# Nanobody design against a methyltransferase-related protein

The nanobody covered a patch formed by a helix near the target's N-terminus, the loop after it, a second loop midway along the chain and the C-terminal tail. The target was a methylated-DNA-protein-cysteine methyltransferase related protein from Gammaproteobacteria. All structures were computer models, and every effect on binding was predicted from them rather than measured.

Target sequence: MMASQEFTEKTWAVVASVPPGRVMAYGQVAKMAGFAGYARQVGAVLKAMPEETTLPWHRIVNASGGLSFPVGSEAYTRQRERLEREGVIFSANKIPKSLFWQPLF

Starting nanobody: QVQLVESGGGLVQPGGRLRLSCAASGFTFSDYAVQWYRQSPGTERELVAAIYGKGGSTDYGDSVKGRFTISRDNAKTTVYLEMNSLKPEDTATYYCSALRIGSVYWGRGTQVTVSS

Backbone model:
């Protein structure tokens, strides 16, 4: 019970740290939250957030630099547009490693 | 309506001390995780410290560990950042943020300048 809430709060904290124009992989979010190997559970936390969230979940992507939605889907397009407005550049539908964020803690 | 107001910034000599406050209103404070960030012009923001809601655990950035202490007073709805042994590289605007399910709120920031 306490570990589940701690995981959720630390996940929020790590995601909130990602600045505009940068992205972070699900697995790295889990690792920085202190729960390496919990990438899928990070995805579940982000999926559970309300629609009006101010948490920048759109900046969390696959380790490959791809988004979790199929290319061409409405969800893919919305996430890509938000990222592009923030200065993220896609190459072959993937975000280059140079734009991945590494928090300083 | 959620509001966060930082205070306690100022000009201090190297080796000095400051205490920043983040006063919160408009929510049940004990449910929120609170973070301090800092940012200097031309740099990306840096996570300085975090204090979590239940359990009260804390995290610190490597550059401040051992020198800064984050704490919270839920009765006063305030989070503190005690800053000791300040260095010129600690010069930045310091922001607090509050995290609750799906939401991040930010204060306007308070300036800390460490000048020899």
């Amino acid at each position: 019970m306490m570990a589940s809430q701690e995981f959720t709060e630390k996940t929020w904290a790590v995601v909130a740290s990602v600045p505009p124009g940068r992205v972070m992989a699900y697995g790295q979010v889990a690792k920085m939250a202190g729960f390496a190997g919990y990438a899928r559970q990070v995805g579940a936390v982000l999926k559970a957030m309300p629609e009006e969230t101010t948490l920048p979940w759109h900046r969390i992507v696959n380790a490959s630099g791809g988004l979790s939605f199929p290319v061409g889907s409405e969800a893919y397009t919305r996430q890509r547009e938000r990222l592009e407005r923030e200065g993220v550049i896609f190459s072959a539908n993937k975000i280059p490693k140079s734009l991945f964020w590494q928090p300083l803690f | 309506q959620v509001q966060l107001v930082e205070s306690g910034g100022g000009l201090v000599q190297p080796g000095g001390r400051l205490r920043l406050s983040c006063a919160a209103s408009g929510f049940t404070f004990s449910d929120y995780a609170v973070q301090w960030y800092r940012q200097s012009p031309g740099t990306e923001r840096e996570l300085v410290a975090a204090i979590y809601g239940k359990g009260g655990s804390t995290d610190y950035g490597d550059s401040v560990k051992g020198r800064f202490t984050i704490s919270r007073d839920n009765a006063k709805t305030t989070v503190y950042l005690e800053m000791n042994s300040l260095k010129p590289e600690d010069t930045a605007t310091y922001y607090c943020s509050a995290l609750r399910i799906g939401s991040v709120y930010w204060g306007r920031g308070t300036q800390v300048t460490v000048s020899s």

Numbering runs sequentially along each chain, without an antibody numbering scheme. At the start, the binder's CDR2 lay against target Glu9 and Lys10, while CDR3 reached Trp12, Ala13, Ala16 and the loop from Thr53 to Leu55. Binder Gln35 hydrogen-bonded to the backbone of target Ala13, and framework residues met target Ser17, Arg22 and the tail. Each round mutated the working design, the best nanobody so far, and was compared with it.

## Round 1: L99F

L99F in CDR3 lowered predicted affinity. The leucine had packed against target Ala13, and with phenylalanine the complex could not be modelled reliably. A rigid aromatic ring may have been too bulky so close to the helix. Leucine was retained.

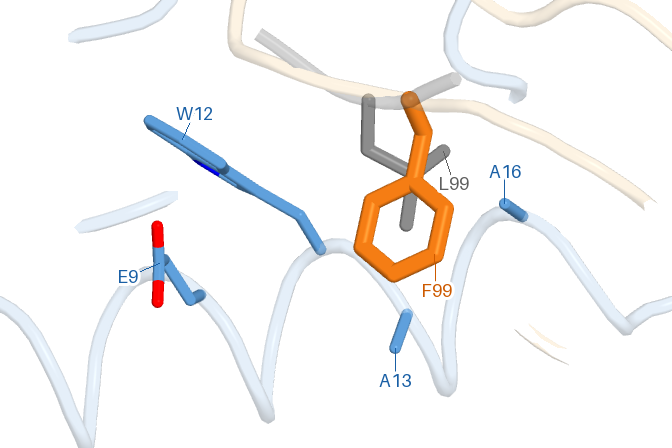
L99F near target Trp12, Ala13 and Ala16, with the old side chain in gray, the new one in orange and target residues in blue. Dashes in these pictures mark polar contacts in a single prediction; the text follows the consensus of the predictions, so the two can differ.

## Round 2: K54E, I101W, G102L

With K54E in CDR2 and I101W and G102L in CDR3, predicted affinity was lower. Binder Lys54 had grazed target Gln5 and Glu9, Ile101 had rested on target Trp12, and the Gly102 backbone had hydrogen-bonded to target Thr53 and Thr54. No dependable binding arrangement emerged. An acid near Glu9 or extra bulk in CDR3 could have been responsible, and all three mutations were dropped.

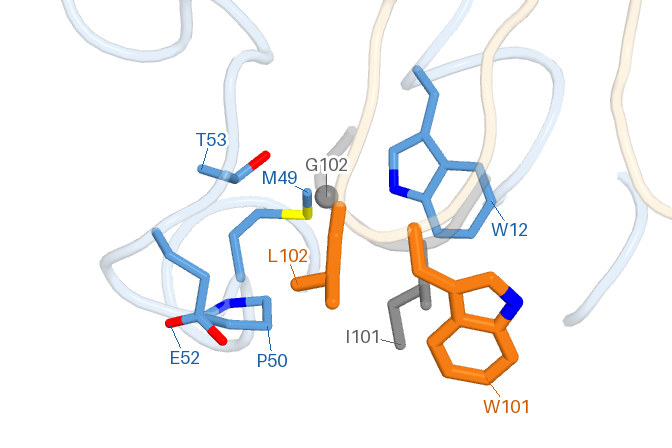
G102L and I101W near target Trp12, Met49, Pro50 and Thr53.

## Round 3: K54S, R100V, S103T

K54S in CDR2, combined with R100V and S103T in CDR3, gave much lower predicted affinity and was discarded. The original residues had only brushed the target: Lys54 at Gln5 and Glu9, Arg100 at Trp12, and Ser103 at Thr53 and Thr54. The variant's placement was uncertain, and such faint contacts did not explain so large a loss.

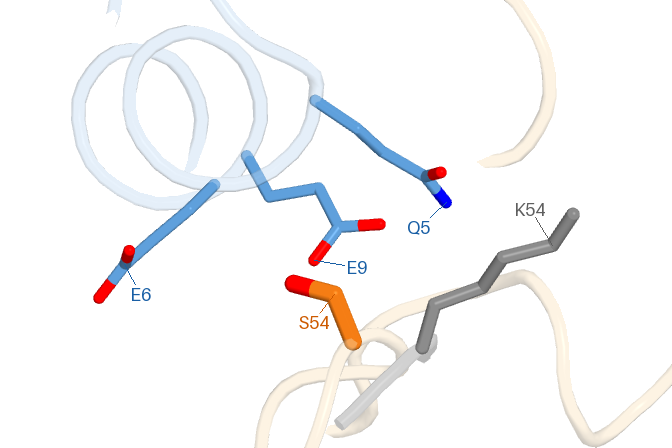
K54S near target Gln5, Glu6 and Glu9.

## Round 4: A33V

A33V in CDR1 raised predicted affinity. Alanine had made no lasting contact, whereas valine packed against target Glu9, probably filling a gap with its extra methyl groups. Binder Tyr52 also gained packing on target Ala13, although binder Leu99 lost its contact with that residue and Val104 lost its contact with target Ala16. This variant became the working design.

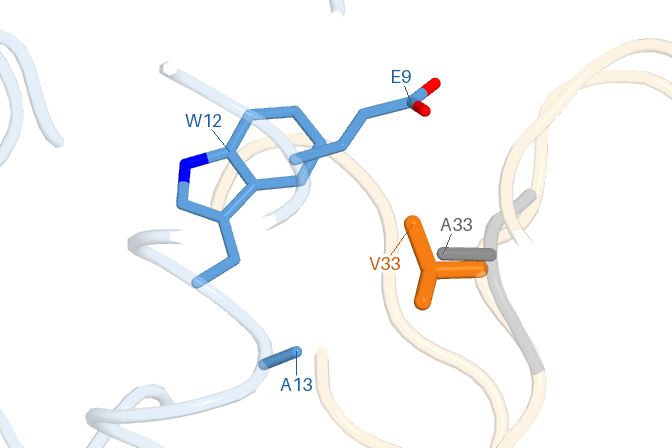
A33V near target Glu9, Trp12 and Ala13.

## Round 5: Y52R, G53S

Predicted affinity fell sharply with Y52R and G53S in CDR2. Binder Tyr52 had lain across target Glu9, Lys10 and Ala13, and the Gly53 backbone had hydrogen-bonded to Glu9. The variant could not be placed with confidence. Exchanging a flat ring for a positive charge beside target Lys10 was a plausible cause, though the mutations were not separated. Neither was kept.

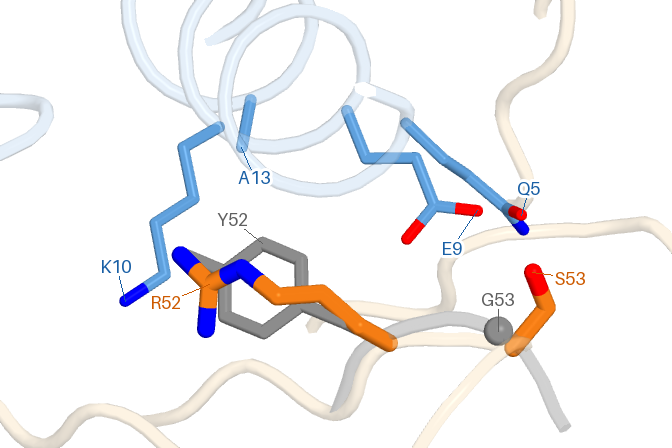
Y52R and G53S near target Glu9, Lys10 and Ala13, with the variant laid onto the earlier design's pose.

## Round 6: S57T, L99P

Pairing S57T in CDR2 with L99P in CDR3 led to lower predicted affinity. Threonine, like serine, only skimmed target Lys10, and proline packed on target Trp12 and Ala16 as leucine did in the working design. Binder Asp31 gained a backbone hydrogen bond to target Gln5, and Ile101 reached target Met49. However, binder Asp59 lost its salt bridge to Lys10, which may have outweighed those gains. The pair was set aside.

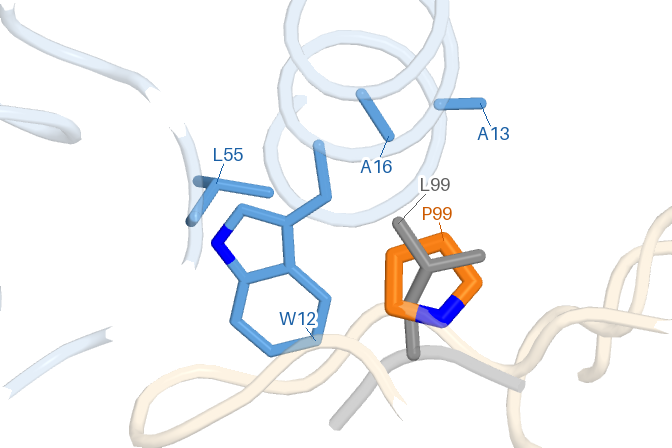
L99P near target Trp12, Ala16 and Leu55.

## Round 7: G53R, I101P, V104L

Predicted affinity was higher with G53R in CDR2 and I101P and V104L in CDR3. Binder Arg53 kept the backbone hydrogen bond to target Glu9, added a salt bridge to it, and packed on Glu9 and Trp12. Binder Pro101 stayed on Trp12, gave up isoleucine's contact with target Pro50, and formed a backbone hydrogen bond to target Thr53.

The longer leucine at binder position 104 packed on target Ala16 and Leu55, where valine had packed on Thr54 and Leu55, and the backbone bond to Thr54 survived. Framework Glu44 also gained contact with target Pro19. Charge pairing, a stiffer loop or better hydrophobic fit could each have helped. All three mutations were carried forward.

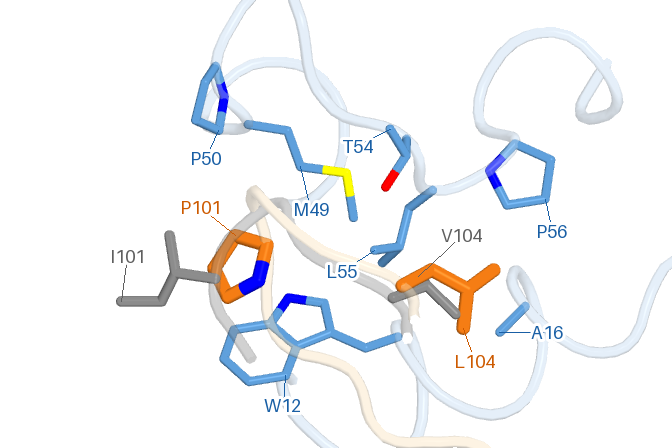
I101P and V104L near target Trp12, Ala16, Pro50, Thr54 and Leu55.

## Round 8: D59E, R100K, P101L

D59E in CDR2, with R100K and P101L in CDR3, reduced predicted affinity. Binder Glu59 preserved the salt bridge to target Lys10 and reached target Phe105, while Lys100 remained marginal, as arginine had been. Binder Leu101 still packed on target Trp12, but the backbone bond to target Thr53 passed to Gly102. Binder Arg53 lost its packing on Trp12, and Lys54 lost its packing on target Gln5. This looser CDR2 fit may have accounted for the decline, and the working design was unchanged.

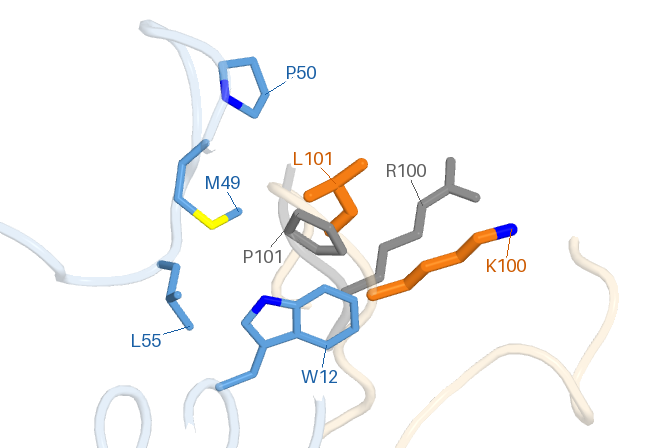
P101L and R100K near target Trp12, Met49, Pro50 and Leu55.

## Round 9: V33K, K54H

V33K in CDR1 and K54H in CDR2 produced a large drop in predicted affinity. Binder Val33 had packed on target Glu9 and Lys54 on target Gln5, but the variant yielded no trustworthy model of the complex. Although lysine could in principle pair with Glu9, it may have been too long and polar for the space valine filled. Histidine's share was unknown, and both were rejected.

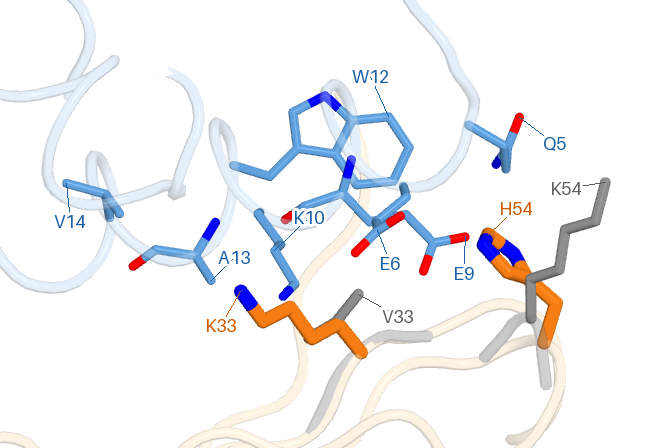
V33K and K54H near target Gln5, Glu9 and Ala13, with the variant laid onto the earlier design's pose.

## Round 10: R53S

R53S in CDR2 left predicted affinity about the same. Serine lost arginine's salt bridge to target Glu9 and its packing on Glu9 and Trp12. It kept the backbone hydrogen bond to Glu9 and added one from its side chain. A small hydrogen-bond donor apparently sufficed, so the positive charge was not essential. This also pointed toward Y52R as the problem in round 5. Arginine stayed in the working design.

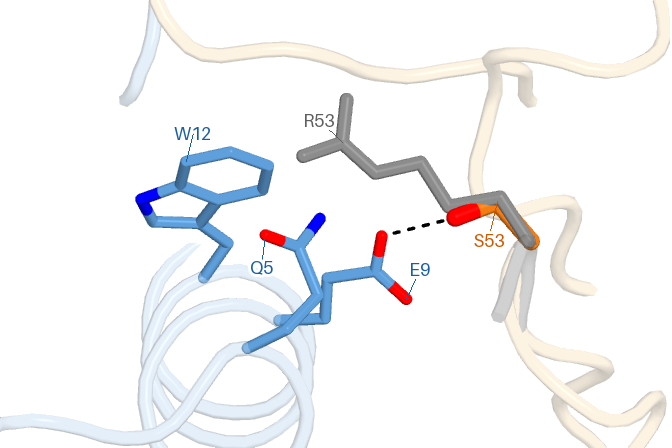
R53S near target Gln5, Glu9 and Trp12.

## Round 11: Y52K, G102V, L104S

Predicted affinity was far lower with Y52K in CDR2 and G102V and L104S in CDR3, and the binding arrangement was unresolved. Binder Tyr52 had covered target Glu9, Lys10 and Ala13, and Leu104 had packed on target Ala16 and Leu55. Binder Gly102 had sat only loosely against the loop at target Pro50, Thr53 and Thr54. Removing both the ring and the leucine probably cost much of the nonpolar contact, and valine may have crowded the loop. None was adopted.

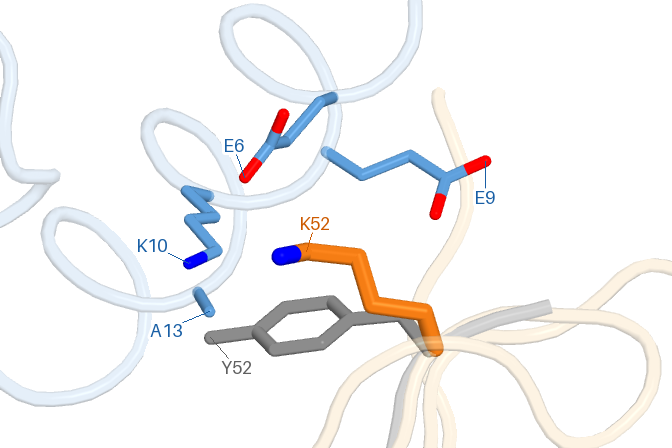
Y52K near target Glu9, Lys10 and Ala13, with the variant laid onto the earlier design's pose.

## Round 12: Y52K, R100P, S103P

Y52K in CDR2, this time with R100P and S103P in CDR3, lowered predicted affinity steeply. No reliable placement was found. Binder Arg100 had made only glancing contact with target Trp12 and Leu55, and Ser103 with target Thr53 to Leu55, but prolines could have distorted CDR3. Loss of the tyrosine's packing on the target helix was the feature shared with rounds 5 and 11, though it was never tested alone. The variant was dropped.

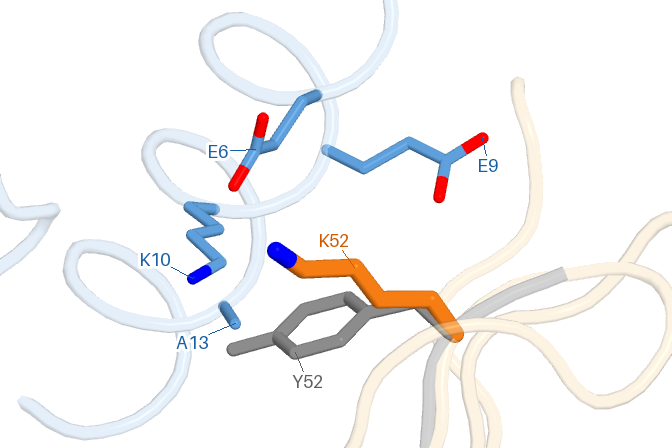
Y52K beside target Glu6, Glu9, Lys10 and Ala13, with the variant laid onto the earlier design's pose.

## Round 13: R100D, G102A

R100D and G102A in CDR3 gave much higher predicted affinity. Binder Asp100, like arginine before it, hardly met target Trp12 and Leu55. Binder Ala102 packed on target Pro50 and restored the backbone hydrogen bonds to target Thr53 and Thr54, which glycine had made in the starting design but no longer held. A methyl group may have steadied the loop without crowding it. The visible gains were at position 102, but the charge reversal could also have contributed. Both mutations entered the working design.

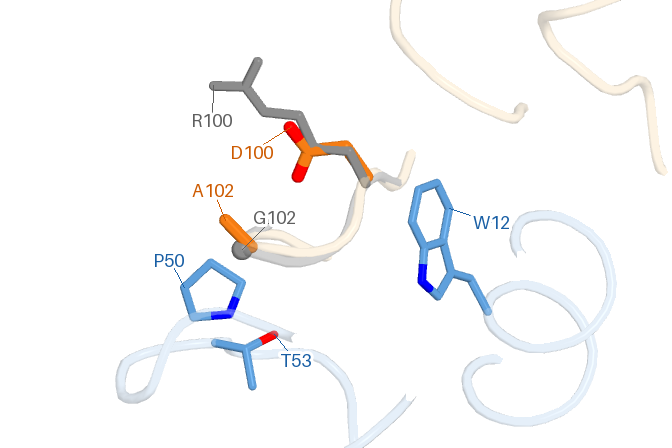
G102A and R100D near target Trp12, Pro50 and Thr53.

## Round 14: R53Y, D59E

With R53Y and D59E in CDR2, predicted affinity dropped substantially. Tyrosine still packed on target Glu9 and Trp12, but lost both the salt bridge and the backbone hydrogen bond to Glu9. Binder Glu59 maintained the salt bridge to target Lys10, while binder Leu104 came away from target Leu55. The ring may have disturbed the fit against the helix, although D59E could not be excluded. Neither was retained.

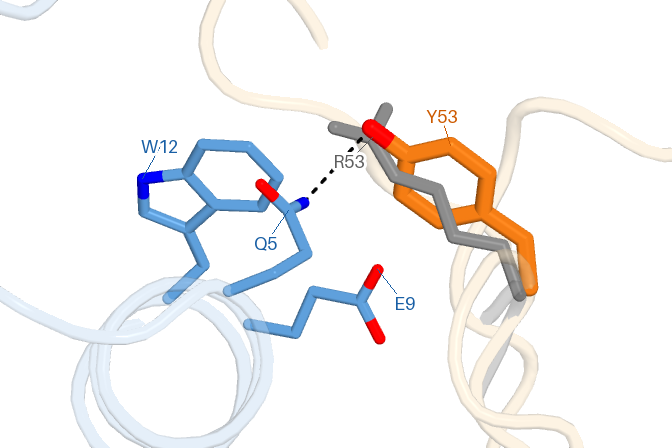
R53Y near target Gln5, Glu9 and Trp12.

## Round 15: K54D, D100G

K54D in CDR2 and D100G in CDR3 resulted in far lower predicted affinity. Binder Asp54 made no persistent contact where lysine had packed on target Gln5, and Gly100 only grazed target Trp12. Binder Leu104 lost its packing on target Leu55. The shorter, acidic side chain may have suited the area near target Glu9 poorly, and glycine may have loosened CDR3. The working design stood.

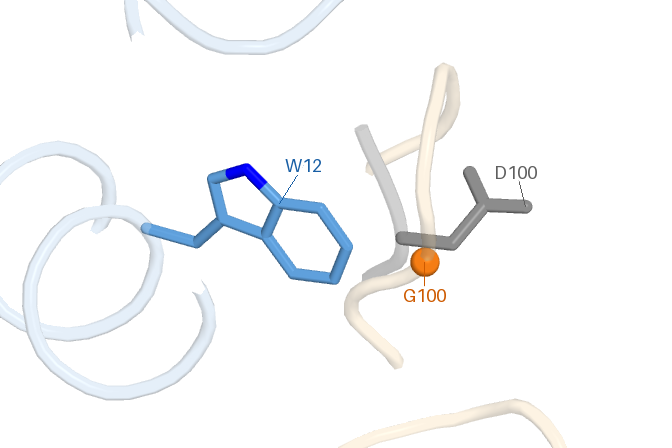
D100G near target Trp12.

## Round 16: R53W

R53W alone in CDR2 lowered predicted affinity markedly. The backbone hydrogen bond to target Glu9 remained, but the salt bridge and the packing on Glu9 and Trp12 disappeared. Framework Tyr37 also lost its hydrogen bond to the backbone of target Ser17. Since serine had been tolerated here, lost charge was an unlikely explanation by itself. More probably, the bulky ring fitted poorly and offered Glu9 no replacement bond. It was not kept.

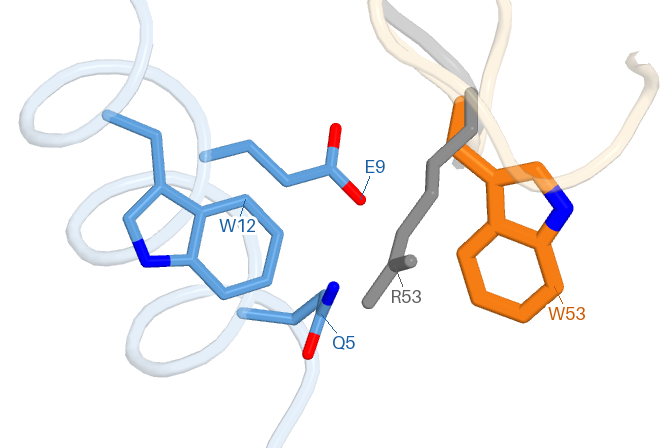
R53W near target Gln5, Glu9 and Trp12.

## Round 17: K54D, L99V, D100G

Combining K54D in CDR2 with L99V and D100G in CDR3 gave lower predicted affinity. Binder Asp54 again lost the contact with target Gln5, and Gly100 remained peripheral. Binder Val99 kept leucine's packing on target Trp12 and Leu55 and added Ala16. The decline was milder than in round 15, suggesting that valine partly offset the other two mutations. It was never tried alone, and the set was discarded.

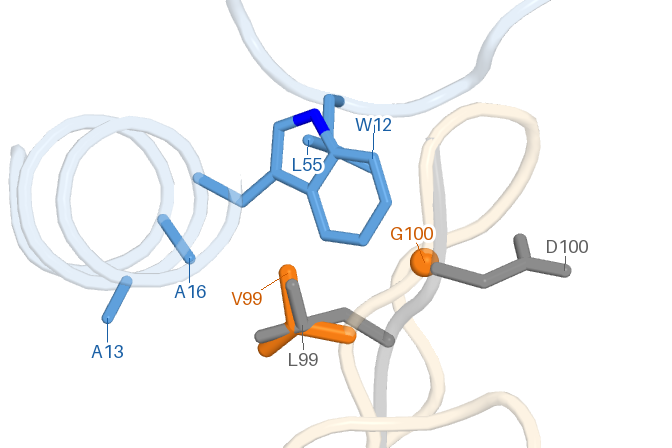
L99V and D100G near target Trp12, Ala13, Ala16 and Leu55.

## Round 18: V33A, R53P

Predicted affinity was much lower with V33A in CDR1 and R53P in CDR2. Alanine gave up valine's packing on target Glu9, reversing round 4. Proline still touched Glu9, but with no backbone NH and no charge it lost the hydrogen bond and salt bridge, along with the packing on target Trp12. Binder Leu99 lost contact with target Leu55, and Ala102 lost its bond to target Thr53. A weaker hold around Glu9 may have unsettled CDR3 too. Neither mutation was carried forward.

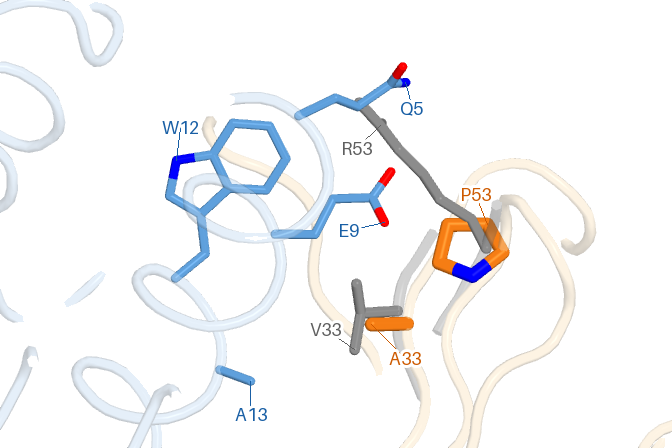
R53P and V33A near target Gln5, Glu9, Trp12 and Ala13.

## The resulting design

The best design was that of round 13, carrying A33V, G53R, R100D, I101P, G102A and V104L. Its predicted affinity was far higher than that of the starting nanobody, and its interface was modelled with confidence.

Final sequence: QVQLVESGGGLVQPGGRLRLSCAASGFTFSDYVVQWYRQSPGTERELVAAIYRKGGSTDYGDSVKGRFTISRDNAKTTVYLEMNSLKPEDTATYYCSALDPASLYWGRGTQVTVSS

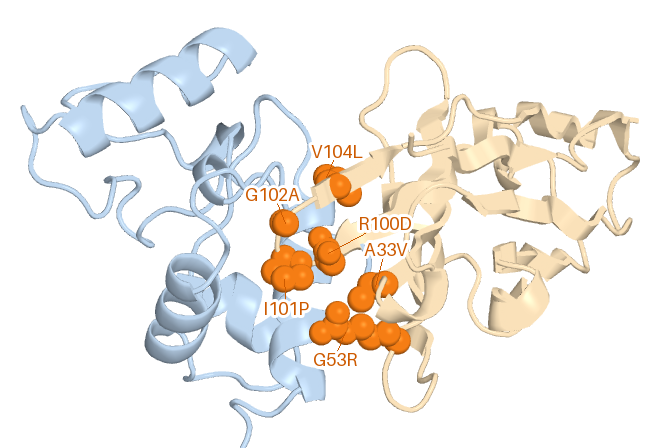
The whole final complex, with the target in pale blue, the binder in pale orange and side chains that differ from the start as orange spheres.

## What the target wants from a binder

Along the target helix, the predictions favored a compact hydrophobic residue at binder position 33 against Glu9, and tyrosine at 52 across Glu9, Lys10 and Ala13. Binder position 53 did best with a backbone NH and a side chain able to bond to Glu9, either arginine or serine. The preferred designs also kept binder Lys54 on target Gln5 and Asp59 paired with target Lys10.

In CDR3, the predictions favored modest nonpolar side chains: Leu99 and Pro101 on target Trp12, Ala102 on target Pro50, and Leu104 on target Ala16 and Leu55. These went with backbone hydrogen bonds to target Thr53 and Thr54. Binder Asp100 was part of the best combination but had no clear direct role. Binder Gln35, Tyr37, Glu44, Glu46 and Leu47 held the rest of the patch, including a salt bridge from Glu44 to target Arg22, and were never varied.

The clearest things to avoid, judged by single mutations, were tryptophan at binder position 53 and phenylalanine at 99. On evidence from combinations only, the predictions also disfavored a basic residue at 33 or 52, tyrosine or proline at 53, an acid at 54, glycine at 100, and side chains larger than alanine at 102.